# Side-chain swaps in a minibinder against a Rhodovibrio universal stress protein

The target, a universal stress protein from Rhodovibrio, has the sequence: MFDKILVPIDTAHESSYKKALPLAAEEARHHGASLTVMTVIPDVEPVRADRIEPEDEQKRLDAILRDYGPTDMQVETVIERGDSVHKTIRAKAEQLGCDLIVMNSHHPELKDYVLGSNASQVVHHAKCSVFVVR

The starting binder, 69 residues long, is: VSEEEIEEAKRILRKYAEEHGVEASEEEIESLAIGLAGFRRFAREHGYIITDLRLEDGKLVAEIYERRR

The two are predicted to dock like this:
């Protein structure tokens, strides 16, 4: 029985949440679990023109939840700044005591298997169950 | 998910554990089977293929892939 479900998403890529959010909502519904959606924003130099601010990311996240999130349960959100997406995801799951991660393994390219994707790294290092959607 | 789907998921998990020499209590199997049953139903309803299933240290890793047309 899963009690705490974490859904890491990339707000810039619909494929990262299009399937993962509905799946996680169904699992949360089946288990009566809490659902937390998280995104990781890059920890980059403040002067970069493409720097993402948490306030803007929260607006994107709210819009995504409005369109793809469940409406029959409360969904928590987390925005975390980090320079390693998979390590940030793992650390947050551990901090929150999550027992399931539901995530997408989409890669804009066809493959990045030489080093592995964030999903591959999460699967390899996570201390909890992981459901992967491609 | 139906009770039938949960029992099928339990059979899958028990078979996996036996084939790979994985230790899993009945409580762990029952808990994980509910999640796996939901995952399998989601895949079926959307025409997805389950491409990976592993059980390790009481953890379930499952993966689905969208069937292309």
């Amino acid at each position: 029985m899963f009690d705490k479900i974490l859904v890491p998403i990339d707000t810039a890529h619909e494929s990262s949440y299009k399937k993962a959010l509905p799946l996680a909502a169904e699992e949360a519904r089946h288990h009566g679990a809490s659902l937390t959606v998280m995104t990781v924003i890059p920890d980059v130099e403040p002067v970069r023109a493409d720097r993402i601010e948490p306030e803007d990311e929260q607006k994107r996240l709210d819009a995504i939840l409005r369109d793809y999130g469940p409406t029959d349960m409360q969904v928590e959100t987390v925005i975390e700044r980090g320079d390693s997406v998979h390590k940030t995801i793992r650390a947050k799951a551990e901090q929150l005591g999550c027992d399931l991660i539901v995530m997408n393994s989409h890669h804009p390219e066809l493959k990045d298997y030489v080093l592995g994707s964030n999903a591959s790294q999460v699967v390899h290092h996570a201390k909890c169950s992981v459901f992967v959607v491609r | 998910v139906s009770e039938e789907e949960i029992e099928e998921a339990k059979r899958i998990l028990r078979k996996y554990a036996e084939e790979h020499g994985v230790e899993a209590s009945e409580e762990e199997i029952e808990s994980l089977a509910i999640g796996l049953a939901g995952f399998r139903r989601f895949a079926r309803e959307h025409g997805y293929i389950i491409t990976d299933l592993r059980l390790e240290d009481g953890k379930l890793v499952a993966e689905i892939y969208e069937r292309r047309r």

The site combines a target helix, running through K19, L23, E27 and H31, with the strand from S129 to R134 and nearby loops, including the N-terminal M1 and F2. The binder lays its second helix across the helical part and pairs its second strand with the target's strand. All structures are computed, and every verdict on binding comes from those models rather than from measurement.

## 1. L32R

In the binder's second helix, L32 rests against the target's F2. Against the starting design, L32R is predicted to leave binding about unchanged. Arginine still meets F2, probably through the hydrocarbon part of its side chain. The swap is not kept.

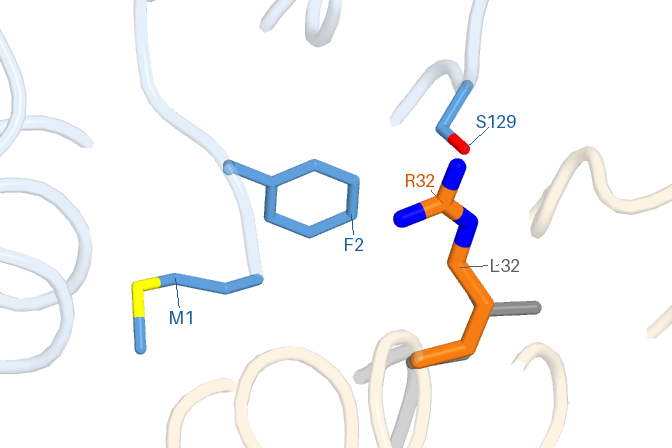
L32R near target M1, F2 and S129, with the old side chain gray, the new one orange and target residues blue. Here and below, any dashes link polar atoms that lie close in one sampled model; only those that persist from model to model count as bonds in the text.

## 2. K59G

K59, in the binder's second strand, hydrogen-bonds to the backbone of target A126 and lies along K127 and C128. Introduced here, K59G is a predicted setback and is dropped. The complex cannot be modelled reliably. Glycine removes the side chain and may also loosen the strand.

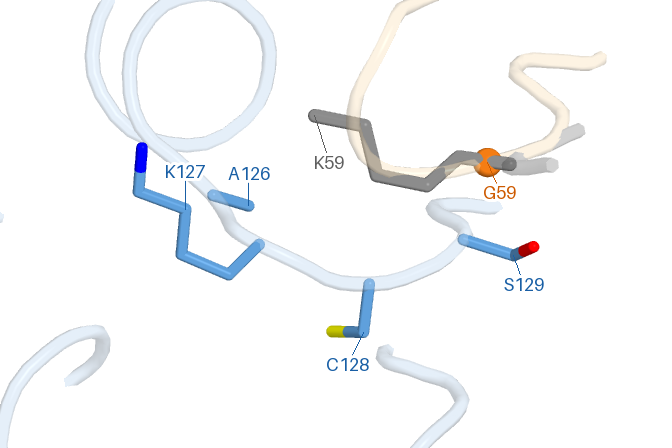
K59G beside target A126, K127, C128 and S129.

## 3. I34V

I34, in the binder's second helix, leans on target H31. With I34V, predicted binding stays about put. Valine retains the H31 contact, so the extra carbon seems to contribute little. The starting design remains the best so far.

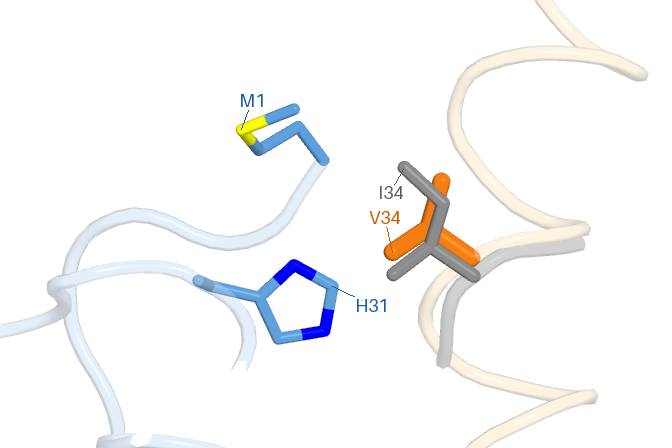
I34V beside target M1 and H31.

## 4. I34Q

This round gives the same neighbor of target H31 a polar side chain. I34Q is predicted to make an essentially unchanged binder and is not kept. Glutamine touches target M1 instead, suggesting that this position has more than one acceptable partner.

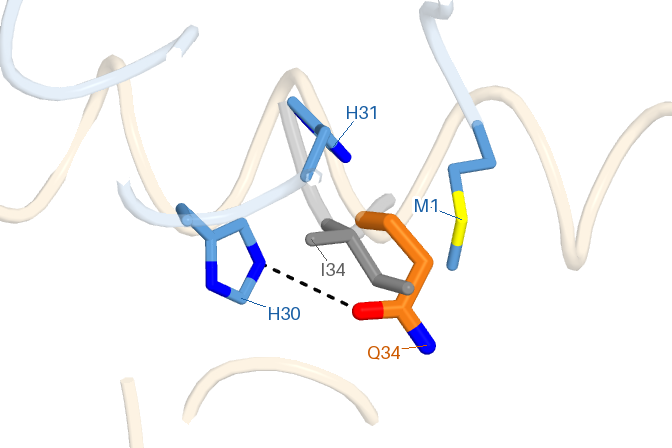
I34Q among target M1, H30 and H31.

## 5. I34L and F39L

Two swaps in the binder's second helix come together. I34 touches target H31, while F39 sits against target L23 and F131 and hydrogen-bonds through its backbone to E27. The pair is a large predicted improvement, and both are carried forward.

L34 turns to target M1, L39 keeps the phenylalanine's partners, and binder L32 loses its hold on target F2. These contacts do not explain the gain. Leucine may fit between L23 and F131 more comfortably than a ring, but neither swap is tested alone.

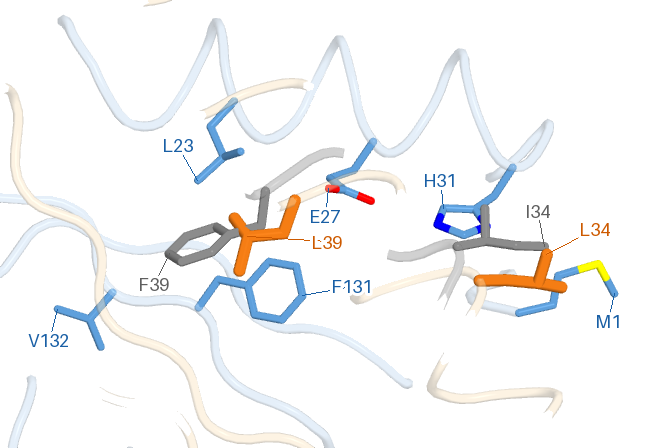
I34L and F39L with target M1, L23, E27, H31, F131 and V132.

## 6. L39V

Binder L39 bridges target L23 and F131. With L39V, predicted binding goes down, so leucine stays. Valine keeps F131 and the backbone bond to E27 but loses L23, apparently being too short to span both.

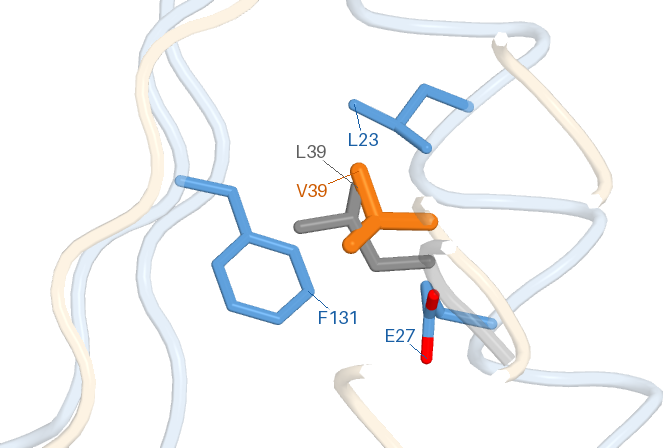
L39V near target L23, E27 and F131.

## 7. V1I and F42E

The binder's terminal V1 touches target H30, and its helical F42 covers target P22, L23 and E26. Against the best design so far, V1I with F42E is predicted to give a far poorer binder, and both are dropped.

I1 only grazes H30, while E42 leaves P22 and L23 and sits close to the like-charged E26. Binder Y48 loses target K19, and binder I64 shifts from target V133 to F131. Charge repulsion and lost hydrophobic cover are plausible causes, though V1I may contribute.

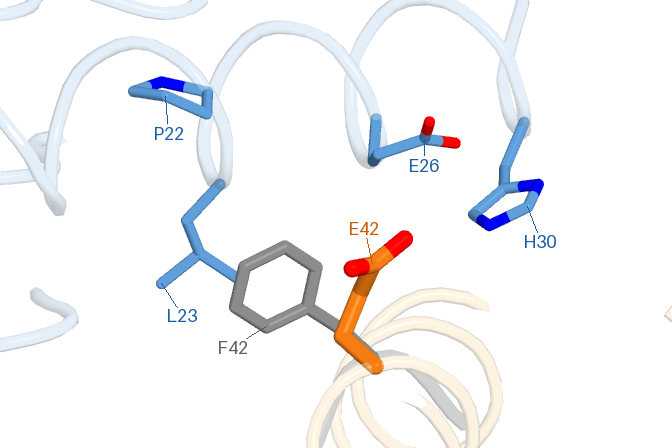
F42E with target P22, L23, E26 and H30.

## 8. F42I and A62N

Binder F42 covers target P22, L23 and E26; binder A62 pairs through its backbone with target V130 and V132 and nestles against F131. Together, F42I and A62N are a large predicted setback and are discarded. No dependable binding geometry emerges. Isoleucine may cover the helix poorly, or asparagine may crowd F131; the two effects cannot be separated.

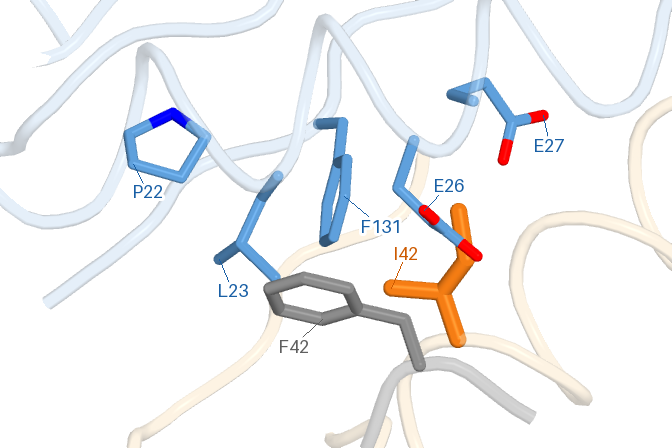
F42I with target P22, L23, E26, E27 and F131.

## 9. K59Y

Binder K59 reaches the target's A126 backbone, K127 and C128. With K59Y, predicted binding holds about level, and lysine stays. Tyrosine preserves the K127 and C128 contacts and hydrogen-bonds to the K127 backbone instead. Taken with the glycine result, this suggests that a substantial side chain matters more than a positive charge.

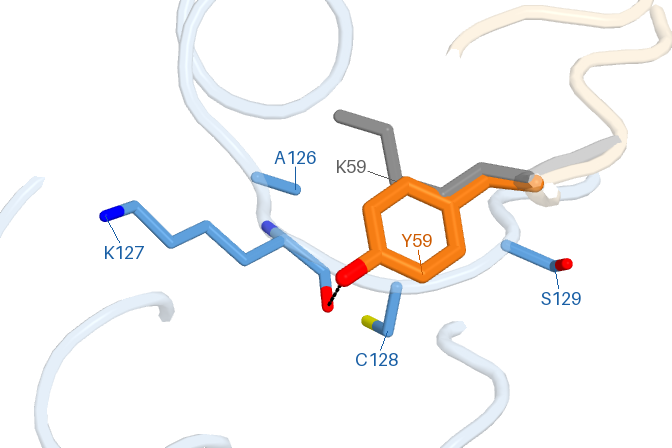
K59Y beside target A126, K127, C128 and S129.

## 10. L32F and I64A

Binder L32 now only brushes target M1, F2 and S129. In the binder's second strand, I64 pairs with the backbone of target V132 and R134 and rests on V133. L32F with I64A is predicted to leave a poorer binder, so neither is kept.

F32 meets target F2, while A64 retains the backbone bonds but loses V133. That lost hydrophobic contact is the likelier cause, although the swaps are not isolated.

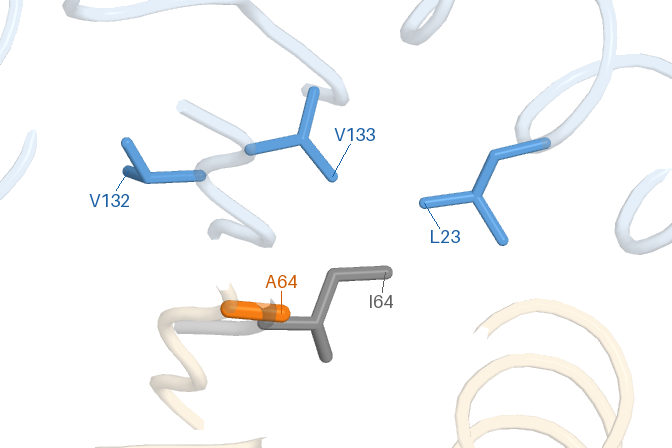
I64A with target L23, V132 and V133.

## 11. L34V

Binder L34 lies against target M1. Introduced here, L34V is about neutral for predicted binding and is not retained. Valine moves to target H31, and binder L32 regains target F2. Since valine roughly matches both isoleucine and leucine, F39L probably supplies most of the gain in round 5.

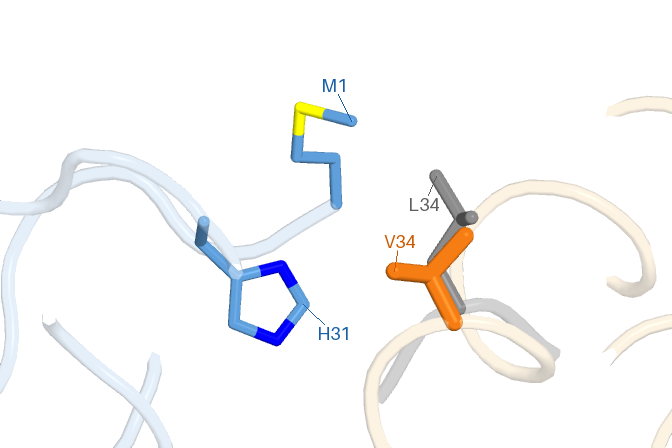
L34V beside target M1 and H31.

## 12. L39Q

This round places an amide at binder position 39, where leucine joins target L23 and F131. With L39Q, predicted binding falls sharply, and the swap is dropped. The binder has no reliable modelled placement. Glutamine has the reach, but this greasy patch probably offers its polar tip little to bond with.

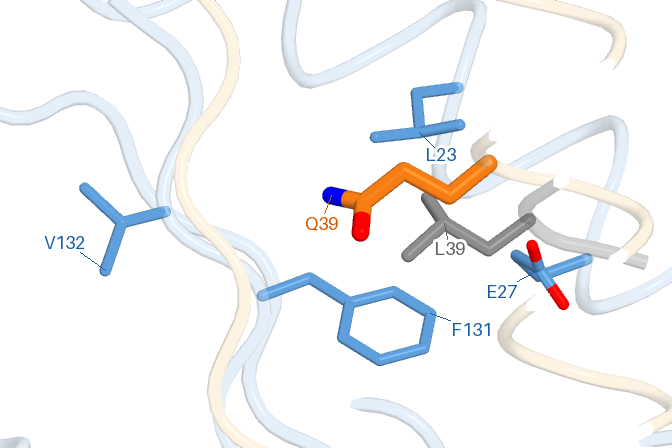
L39Q with target L23, E27, F131 and V132.

## 13. F42M and Y48S

Binder F42 spans target P22, L23 and E26, and Y48, in the binder's first strand, lies against target K19 and V133. F42M with Y48S is predicted to make a far poorer binder, and both are discarded. M42 keeps only L23, and S48 makes no lasting contact. Losing the two rings probably uncovers much of this surface, but their shares are unknown.

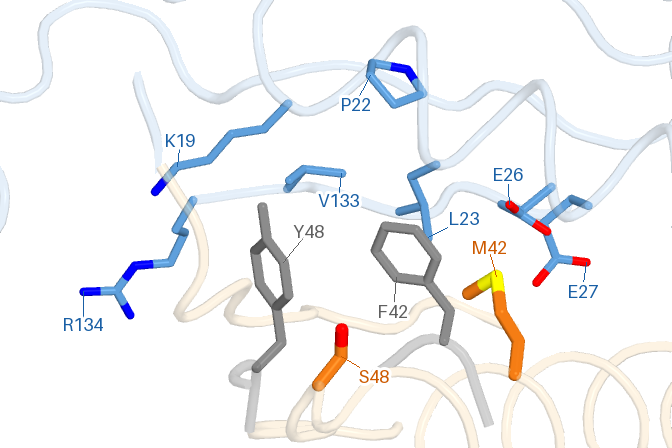
F42M and Y48S with target K19, P22, L23, E26, E27, V133 and R134.

## 14. Y65E

Y65, in the binder's second strand, lies alongside the target's last residue, R134. Y65E is a predicted improvement and joins the best design so far. Glutamate retains that contact, and binder L32 regains target F2. Attraction to the positive arginine is a likely reason, although this round's model shows no salt bridge from E65.

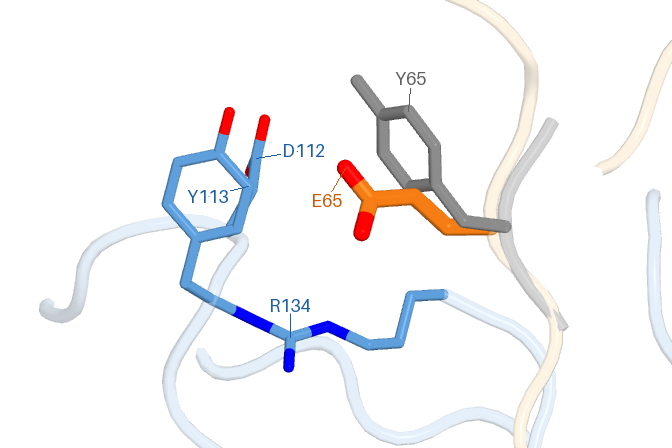
Y65E near target D112, Y113 and R134.

## 15. R68L

R68, in the binder's tail, has no persistent target contact. With R68L, predicted binding stays about put, and arginine is retained. Leucine finds no steady partner either, so the position appears to lie outside the working interface.

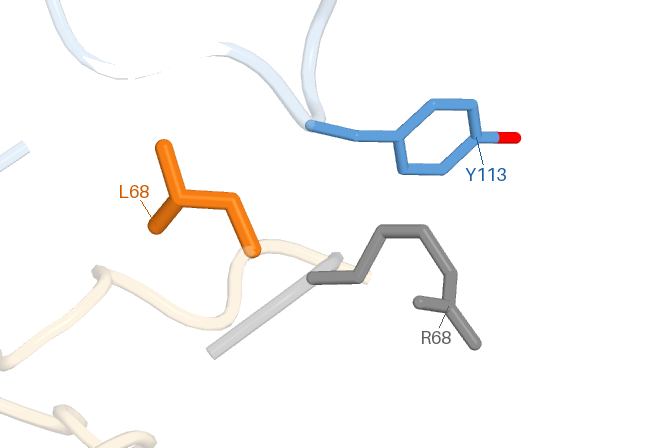
R68L with target Y113.

## 16. L34M

In the best design so far, binder L34 touches target H30 and H31. L34M is predicted to leave binding much the same and is not kept. Methionine settles against target M1 instead, again suggesting interchangeable contacts at this position.

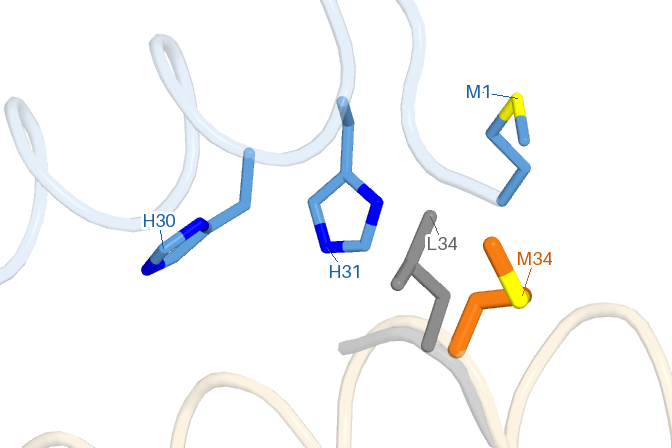
L34M among target M1, H30 and H31.

## 17. F42W

Here the binder ring covering target P22, L23 and E26 is enlarged. F42W is a predicted setback, so phenylalanine stays. Tryptophan keeps L23 and E26 but loses P22. The shape of the ring, and not merely its aromatic character, seems to matter.

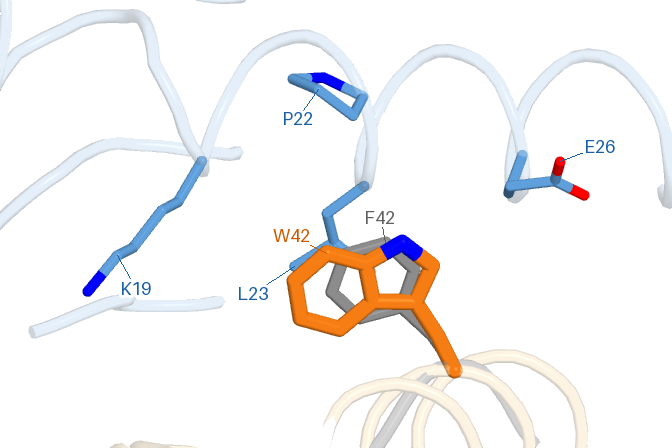
F42W with target K19, P22, L23 and E26.

## 18. G38V

G38, in the binder's second helix, scarcely reaches target E27 and H30. With G38V, predicted binding goes up, and the swap is carried forward.

Valine contacts target E26, E27 and H30. Binder V1 gains a backbone hydrogen bond to H30, while binder F42 gives up E26. The new side chain probably fills a gap between the helices, and replacing glycine may also steady the binder's helix.

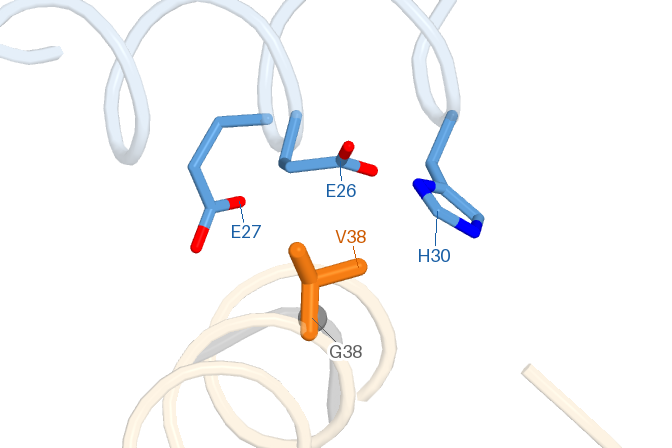
G38V against target E26, E27 and H30.

## 19. L60K

L60, in the binder's second strand, makes backbone hydrogen bonds with target S129 and V130 and presses against F131. Against the best design so far, L60K is predicted to give a far poorer binder and is dropped.

Lysine keeps all these contacts, and the only loss is between binder Y48 and target V133, which hardly explains so large a fall. Burying a charge beside F131 may be the cost.

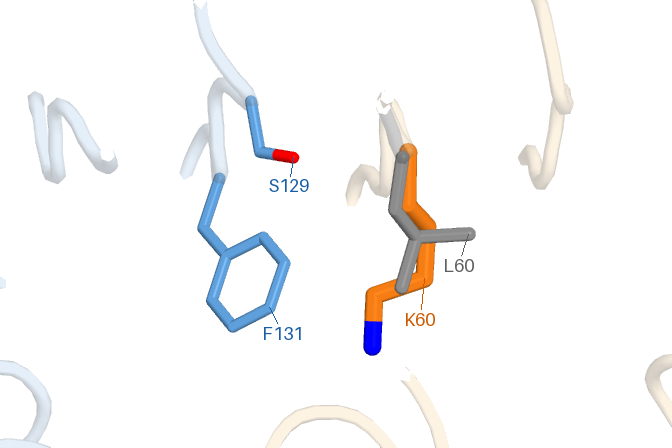
L60K beside target S129 and F131.

## The resulting design

The best design overall comes from round 18. It carries I34L, G38V, F39L and Y65E and is predicted to bind far better than the start. Its interface is modelled with confidence and includes a salt bridge between binder E65 and target R134.

Its sequence is: VSEEEIEEAKRILRKYAEEHGVEASEEEIESLALGLAVLRRFAREHGYIITDLRLEDGKLVAEIEERRR

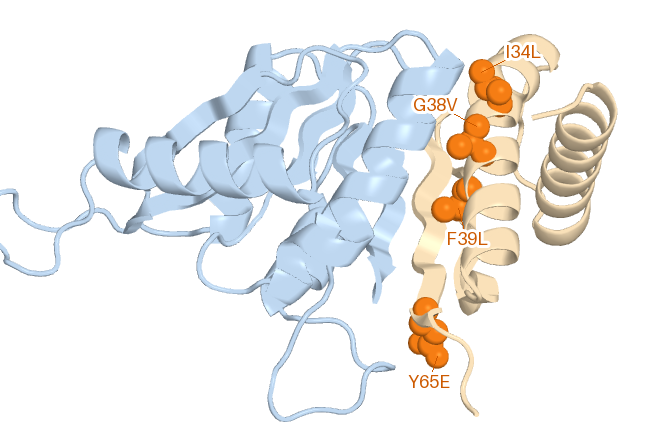
The final complex, with the target pale blue, the binder pale orange and side chains that differ from the start as orange spheres.

## What this target wants from a binder

The predictions favor a strand that pairs, through binder positions 60, 62 and 64, with the target's S129 to R134 segment, backed by hydrophobic cover over target P22, L23, F131 and V133. Leucine suits binder positions 39 and 60, and phenylalanine suits 42. Y48, A62 and I64 are worth preserving, though each is changed only alongside another swap.

Around this core, the models favor valine at binder position 38 to meet the target helix, a substantial side chain such as lysine or tyrosine at 59, and glutamate at 65. The binder's E63 and E66, both untested, add modelled salt bridges to target R134 and K19. Binder positions 32, 34 and 68 appear tolerant.

The predictions argue against polar or charged side chains facing target F131, a shortened side chain at binder position 39, tryptophan at 42, glycine at 59 and, less certainly, an acid at 42 beside target E26.